Side-chain replacements in a minibinder against SlyD

The target was the bacterial FKBP-type peptidyl-prolyl cis-trans isomerase SlyD.

Target sequence: MSVISQDKYVCLEYRLTLENGEFIRGSAEKPERLVFVAGCGEVLPGLERRLWGLSPEQGLVKFVVPYQEAFGAYDPDNVQVWSKKRFASDIELQVGQKVLPSFLPFPPEHPLVIKEVRQDSVVLDLNHPLSDQDLYYEVKVLEVRDAAPEELIQLKQCHSCREGTDEED

Starting binder sequence: GLTPKDRRYIEAYERALRLVREYLRREGYPNGPERELRRAAEEGKTPKEAFERFLKALYEEFERRGISYKLFWEVVFLYEEAQ

In silico complex, binder last:
């Protein structure tokens, strides 16, 4: 069995919780499956760094990705006041409501949350919902192998391209 | 022929690209993320679609790297202004 390293196909099961025990991925009963090619920017760098060198032989592995290597610190400057005109006119705006601005061309995975409603505006928190959160992982690597050529073709710029373009051309 | 609307999206995209480039340079990131974002935009068939693809790629890049969304929303506002 190979170890997790550059261009390896990786299949693993994991659970992701916060310090308070809240599940973000998986549940107490069922882990979540993750499949990716290592070293290709497909997963959080802080997670990938801690997976590096693992194989199925380690069994269940536990580690923490500190927030600095995950979604970062909460920034109060990301709390902003927006005009209500940025939302569909038929939507009732309430504190705690998750909203999507009408002008955004795709739905973000984490919609905005209203903190305060004013006469013509709303106060929104634009921080990532996991800001300030250390991520607690429980991981079981199931398989590590060389990625097949077709798997690398789909990601053909990932193995060295992004890093290789740091150099001036 | 570019329409005035097409030109607004092109100008907004160029401003957005400068903001992203400056952010990446300031924070010490490699040039790879910028190149991926530009590649996504190049697949757009119109200036509006190009900007939309750039936005989606930018969002995905920050989710992948766990970086603050502040830059993403600044770029979204440039897209809103072009509409």
């Amino acid at each position: 069995m190979s170890v997790i390293s550059q261009d390896k196909y990786v299949c693993l099961e994991y659970r992701l919780t916060l310090e308070n025990g809240e599940f973000i991925r998986g549940s107490a009963e069922k882990p979540e499956r993750l499949v990716f090619v290592a070293g290709c920017g497909e997963v959080l760098p802080g997670l990938e760094r801690r997976l590096w060198g693992l194989s199925p032989e380690q069994g269940l592995v536990k580690f923490v990705v500190p927030y600095q290597e995950a979604f970062g610190a909460y920034d109060p400057d990301n709390v902003q006041v927006w005009s209500k005109k940025r939302f569909a006119s038929d939507i009732e705006l309430q504190v705690g409501q998750k909203v999507l601005p009408s002008f955004l061309p795709f739905p973000p995975e984490h919609p905005l949350v209203i903190k305060e409603v004013r006469q013509d505006s709303v106060v929104l928190d634009l921080n990532h919902p996991l800001s300030d959160q250390d991520l607690y992982y429980e991981v079981k690597v199931l398989e590590v192998r060389d990625a097949a050529p077709e798997e690398l073709i789909q990601l053909k710029q990932c193995h060295s391209c992004r890093e290789g373009t740091d150099e001036e051309d | 022929g570019l329409t005035p609307k097409d030109r607004r999206y092109i100008e907004a995209y160029e401003r957005a690209l400068r903001l992203v480039r400056e952010y990446l340079r300031r924070e010490g990131y490699p040039n790879g993320p910028e190149r991926e974002l530009r590649r996504a935009a190049e697949e757009g068939k119109t200036p509006k679609e190009a900007f939309e693809r750039f936005l989606k790629a930018l969002y995905e890049e920050f989710e992948r790297r766990g970086i603050s969304y502040k830059l993403f929303w600044e770029v979204v506002f440039l897209y809103e202004e072009a509409q």

Every structure and binding outcome described here came from computation, not experiment.

In step 1, E36F/E63I rendered the binder no more or less sticky in the prediction. In helix 2, position 36 traded a salt bridge with target R162 for packing against target C158. In helix 3, I63 lost a hydrogen bond to target H128 but also removed a negative charge beside target E109, effects that may have cancelled. The starting design remained the current lead.

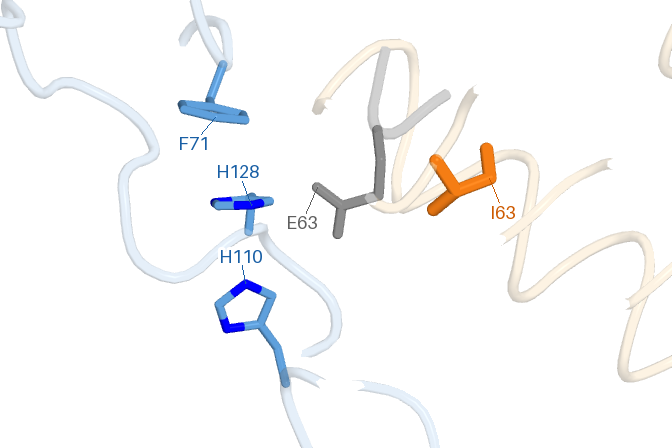
E63I near target F71, H110 and H128, with the old side chain gray, the new one orange and target residues blue. Dashes in these pictures mark polar contacts in a single prediction; the text goes by what most predictions agree on, which may be fewer bonds.

In step 2, K56V/Y79M was compared with the current lead, and its predicted binding was judged equivalent. Valine at 56 in helix 3 lay against target F106 as lysine had, suggesting that this contact needed no charge. In helix 4, M79 only grazed target F103 and P105, whereas tyrosine had rested on that proline. Neither replacement was kept.

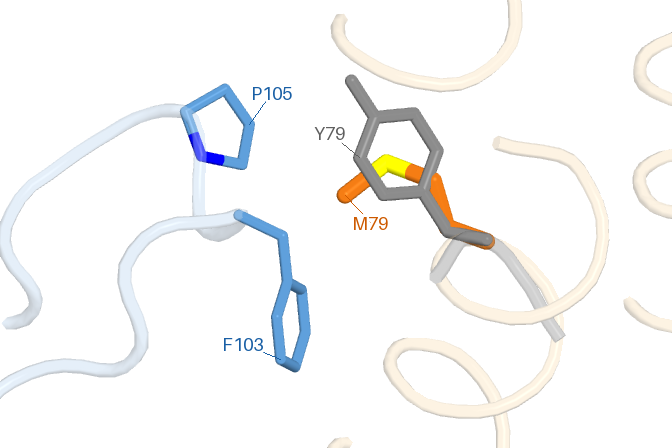
Y79M beside target F103 and P105.

Step 3 examined Y69P/F77G, and modelled binding was unaffected. In helix 4, position 69 switched from target H128 to L126, while glycine gave up the phenyl ring's contacts with target W82 and R86. Binder W73 gained packing against target L104, perhaps compensating. The pair was set aside.

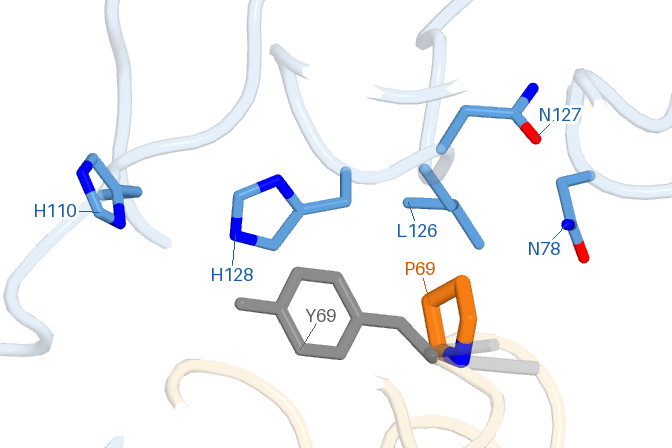
Y69P with target N78, H110, L126, N127 and H128.

With Y69K/F77G in step 4, predicted binding went down sharply. The variant could not be placed reliably on the target and was dropped. It differed from step 3 only at position 69, which implicated lysine, at least alongside binder G77. A positive charge may have been unwelcome where tyrosine had met target H128.

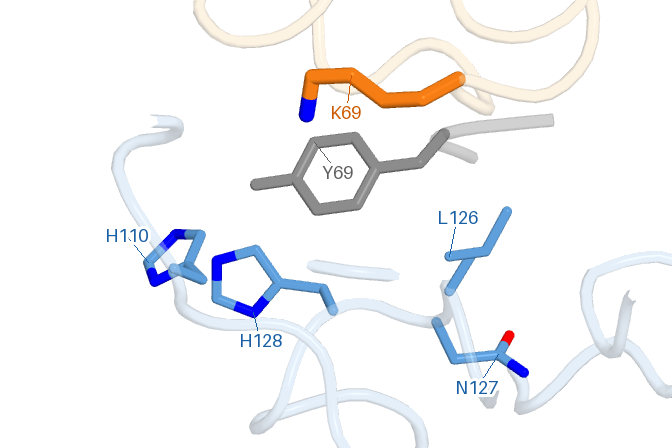
Y69K with target H110, L126, N127 and H128.

For Y59H/R64M in step 5, binding was expected to hold. In helix 3, histidine preserved tyrosine's packing against target F106, P108 and E109 and its hydrogen bond to the E109 backbone, so a smaller polar ring apparently sufficed. Methionine lay against target E42 as arginine had. The current lead stood.

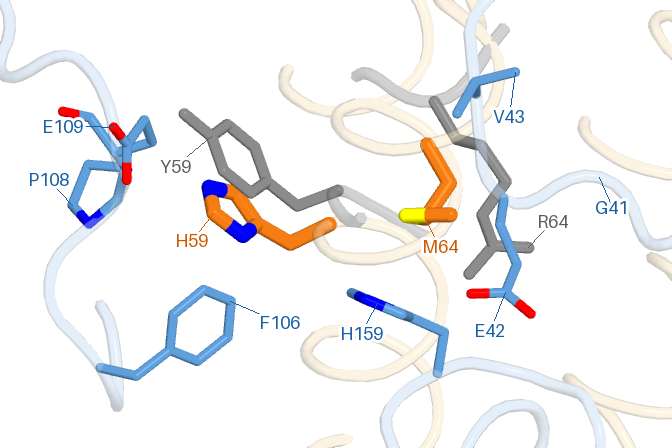
Y59H/R64M among target G41, E42, V43, F106, P108 and E109.

Relative to the current lead, E36V/R64Q in step 6 made an equivalent predicted binder. Valine exchanged the salt bridge with target R162 for contact with target C158. Position 64 went from touching target E42 to hydrogen bonding with target L44, backbone to backbone, which required no charged side chain. Neither was carried forward.

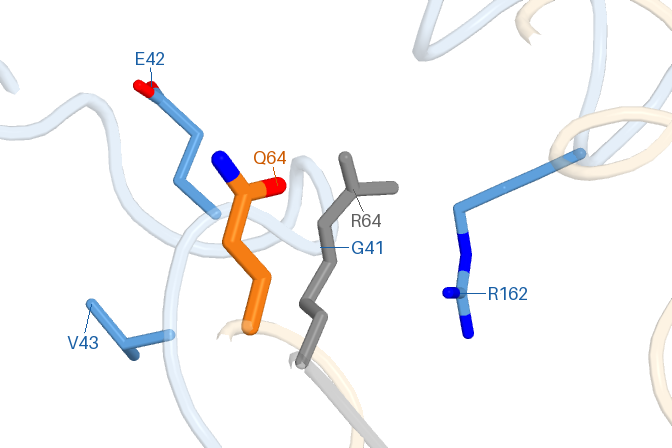
R64Q near target G41, E42, V43 and R162.

In step 7, E63V/S68Y left the modelled binder about as sticky as before. Valine, like isoleucine earlier, shed both the bond to target H128 and the charge near target E109. Binder loop position 68 made no lasting contact with either side chain. The pose shifted, and the variant was not kept.

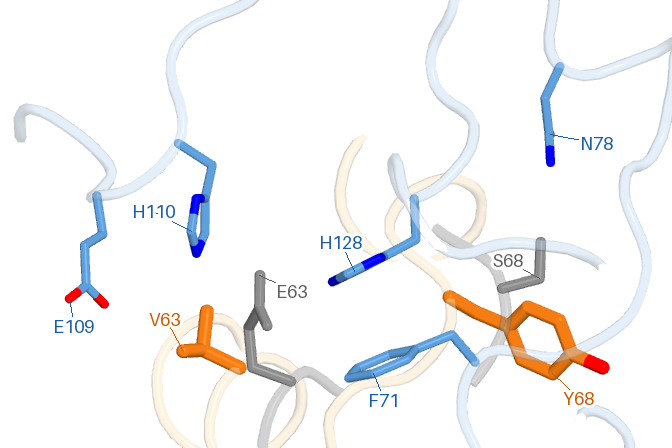
E63V/S68Y with target F71, N78, E109, H110 and H128.

The K56T/G66M variant of step 8 was judged worse in predicted binding and was dropped. Binder K56 had rested on target F106, and loop residue G66 had brushed target L44, A70 and F71. Methionine may have crowded that spot or strained a turn suited to glycine, but no reliable pose emerged, and neither replacement was tested alone.

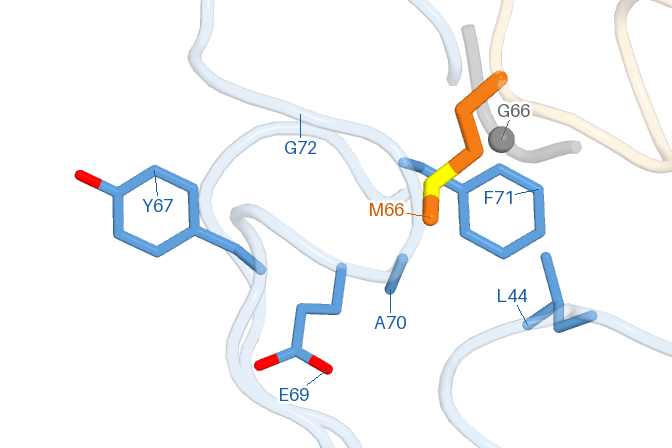
G66M laid onto the earlier pose, near target L44, A70 and F71.

Step 9 examined E36W/R39D, which left computed binding essentially unchanged. In helix 2, tryptophan lost the salt bridge to target R162 and only skimmed target H159, while position 39 had no stable contact before or after. That salt bridge again looked dispensable. The current lead was retained.

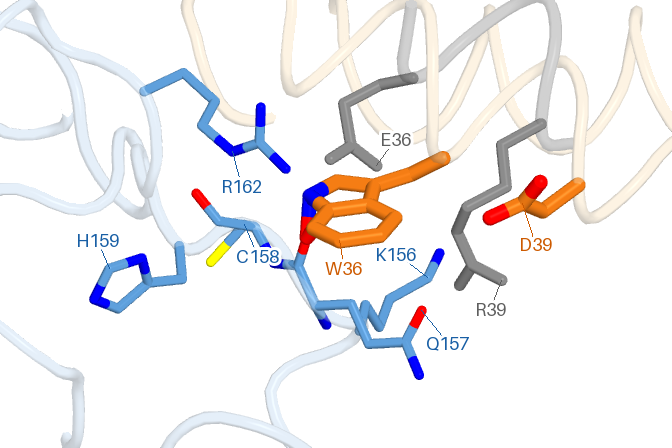
E36W/R39D near target K156, Q157, C158, H159 and R162.

With N31P/F62A in step 10, predicted binding went up. Proline gave up asparagine's contact with target D166, and alanine in helix 3 lightly touched target F71, where phenylalanine had had no steady partner. The pose shifted, and these contacts alone did not explain the gain. Proline might have steadied the start of helix 2, or the smaller alanine allowed a different seating. The variant became the current lead.

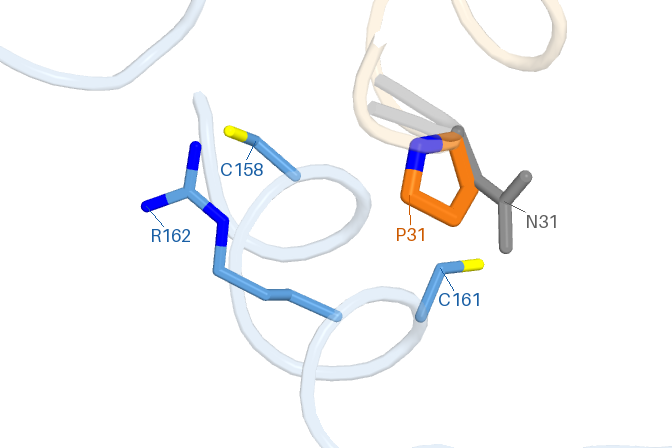
N31P, with the old binder laid onto the new pose, near target C158, C161 and R162.

For V76A in step 11, binding was expected to rise. Valine in helix 4 had pressed against target F103 and L104, whereas alanine just reached them, and binder F77 gained contact with F103. The smaller side chain plausibly let its aromatic neighbour settle onto this hydrophobic loop. V76A joined the current lead.

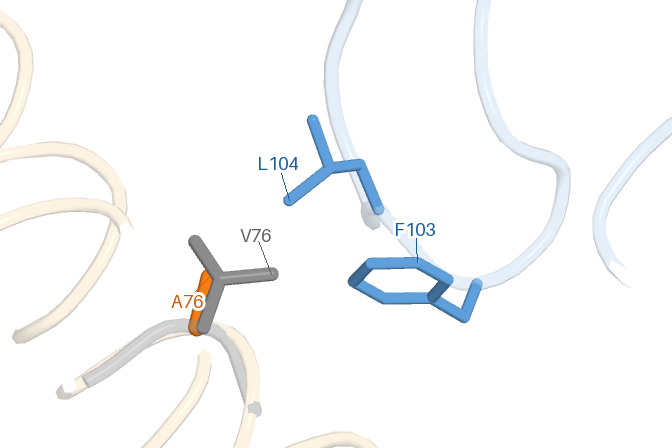
V76A beside target F103 and L104.

Relative to that lead, Y69R/Q83Y in step 12 made a poorer predicted binder. Position 69 moved from target N127 and H128 to H110 and H128. The binder's last residue swapped a hydrogen bond to the backbone of target F103 for packing, and binder Y79 left target P105. A positive charge at 69 was again a suspect, although Q83Y could have contributed. Both were discarded.

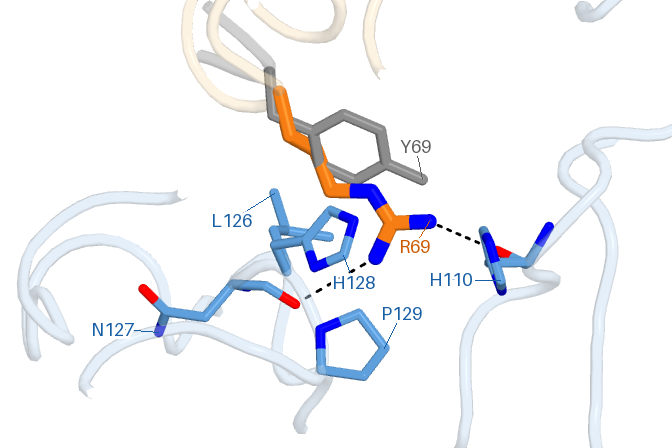
Y69R with target H110, L126, N127, H128 and P129.

In step 13, R38I/E80Y rendered the binder less sticky in the prediction. Position 38 in helix 2 made no stable contact either way. In helix 4, tyrosine kept glutamate's packing against target R86 and F103 but lost the salt bridge to R86. The bulky ring may have fitted poorly, though an indirect effect of I38 on the binder remained possible. Neither was kept.

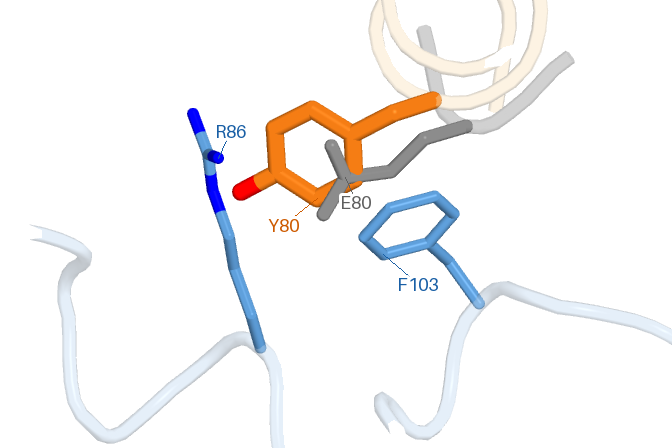
E80Y beside target R86 and F103.

In step 14, R35H/A76V was weighed against the current lead, and its computed binding was judged worse. Arginine in helix 2 had only grazed the target, whereas histidine bonded to the backbone of target Q154 and lay against Q157 and C158. Valine returned to target F103 and L104, and binder E80 lost packing against target R86. Given step 11, the restored bulk at 76 was the likelier cause. The pair was dropped.

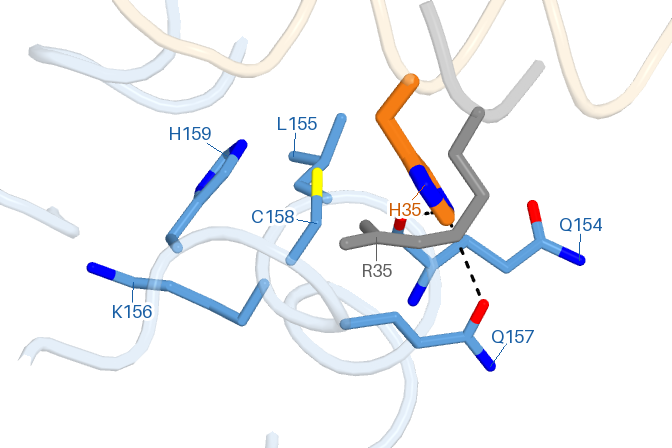
R35H along target residues Q154 to H159.

Step 15 examined E36S/E80K, and predicted binding was unaffected. Position 36 stayed marginal, brushing target Q157 instead of L155. Lysine lost the salt bridge to target R86 but bonded to its backbone and lay against target F87 and F103. In the shifted pose, binder K70 reached target N78 and Q80, while binder W73 left target W82. Gains may have balanced losses, and the current lead stood.

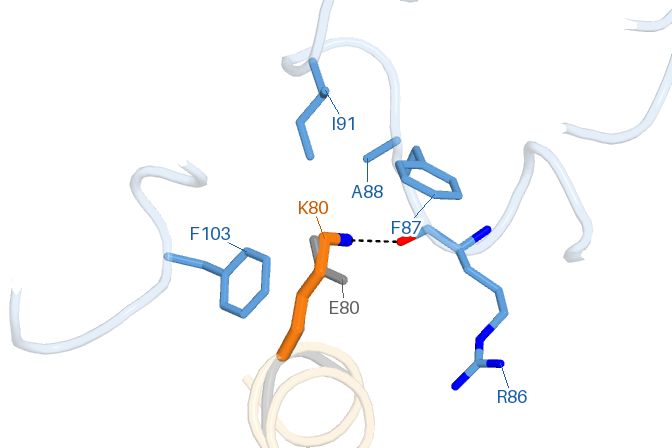
E80K, with the old binder laid onto the new pose, near target R86, F87 and F103.

With E61M/F77Y in step 16, predicted binding went up greatly. Tyrosine retained the ring's packing against target W82 and R86, lost that against F103, and added a hydrogen bond to W82. Position 61 in helix 3 had no steady target partner before or after. Elsewhere, binder Y29 met target P45, and binder P30 and P33 met target G41. The new hydroxyl offered a plausible explanation, but an indirect contribution from methionine could not be excluded. Both entered the current lead.

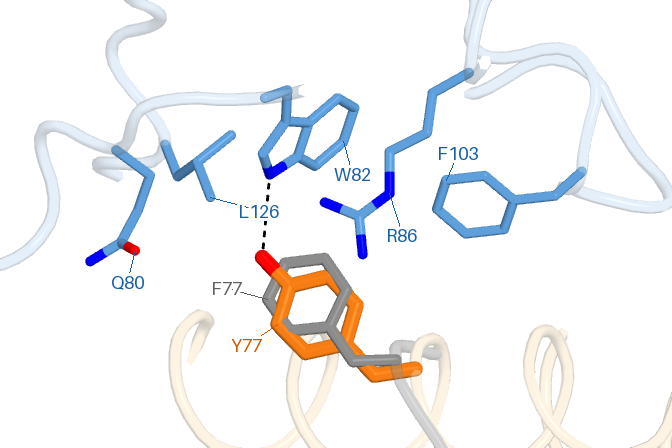
F77Y among target Q80, W82, R86, F103 and L126.

For R35E/R38L in step 17, binding was expected to hold. Glutamate only brushed target K156, losing arginine's packing and its hydrogen bond to that residue's backbone, and position 38 still made no lasting contact. This part of helix 2 seemed to contribute little, and the pair was not adopted.

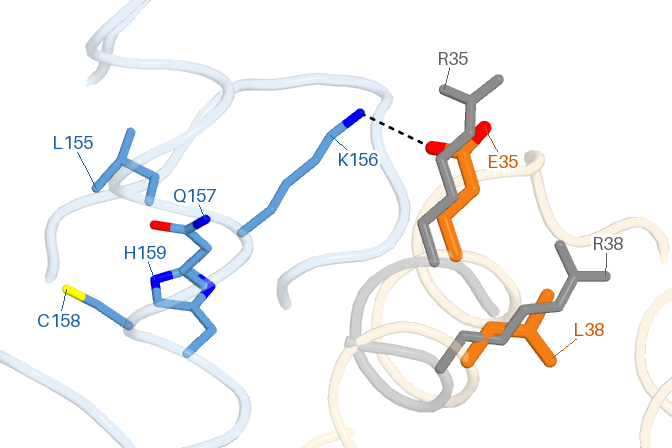
R35E/R38L along target residues L155 to H159.

The best design overall came from step 16 and carried N31P/E61M/F62A/V76A/F77Y. Its predicted binding was far better than that of the start.

Final binder sequence: GLTPKDRRYIEAYERALRLVREYLRREGYPPGPERELRRAAEEGKTPKEAFERFLKALYEMAERRGISYKLFWEVAYLYEEAQ

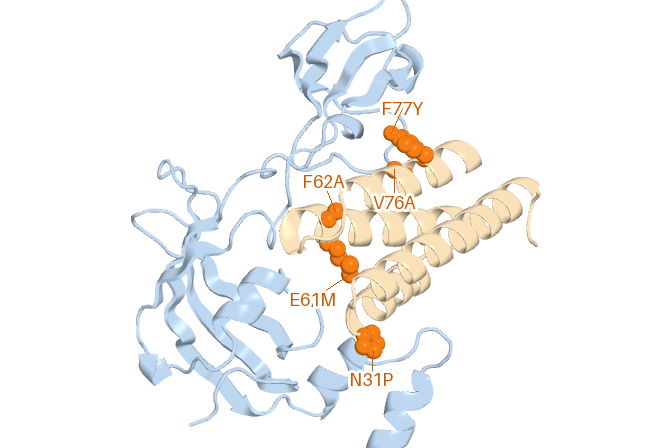
The final complex, with the target pale blue, the binder pale orange and side chains that differ from the start as orange spheres.

The predictions favored a binder whose helices 3 and 4 covered the target's hydrophobic F103 to F106 loop and the surface around target W82. Binder L55, Y59, F72 and W73 supplied nonpolar and aromatic packing, although of these only 59 was varied, and it accepted histidine. The clearest preference was for small alanine over valine at binder position 76. At 77, a ring able to hydrogen bond to target W82 was favored in combination with binder M61, and binder P31 and A62 were likewise favored as a pair.

The predictions argued against a positive charge at binder position 69 and, less certainly, against methionine in place of glycine at 66 or tyrosine at 80. Binder positions 36, 63 and 64 tolerated varied side chains, and the salt bridges to target R162 and R86 could each be lost without a predicted penalty. Side-chain fit along helix 4 appeared to matter more than those charge pairs.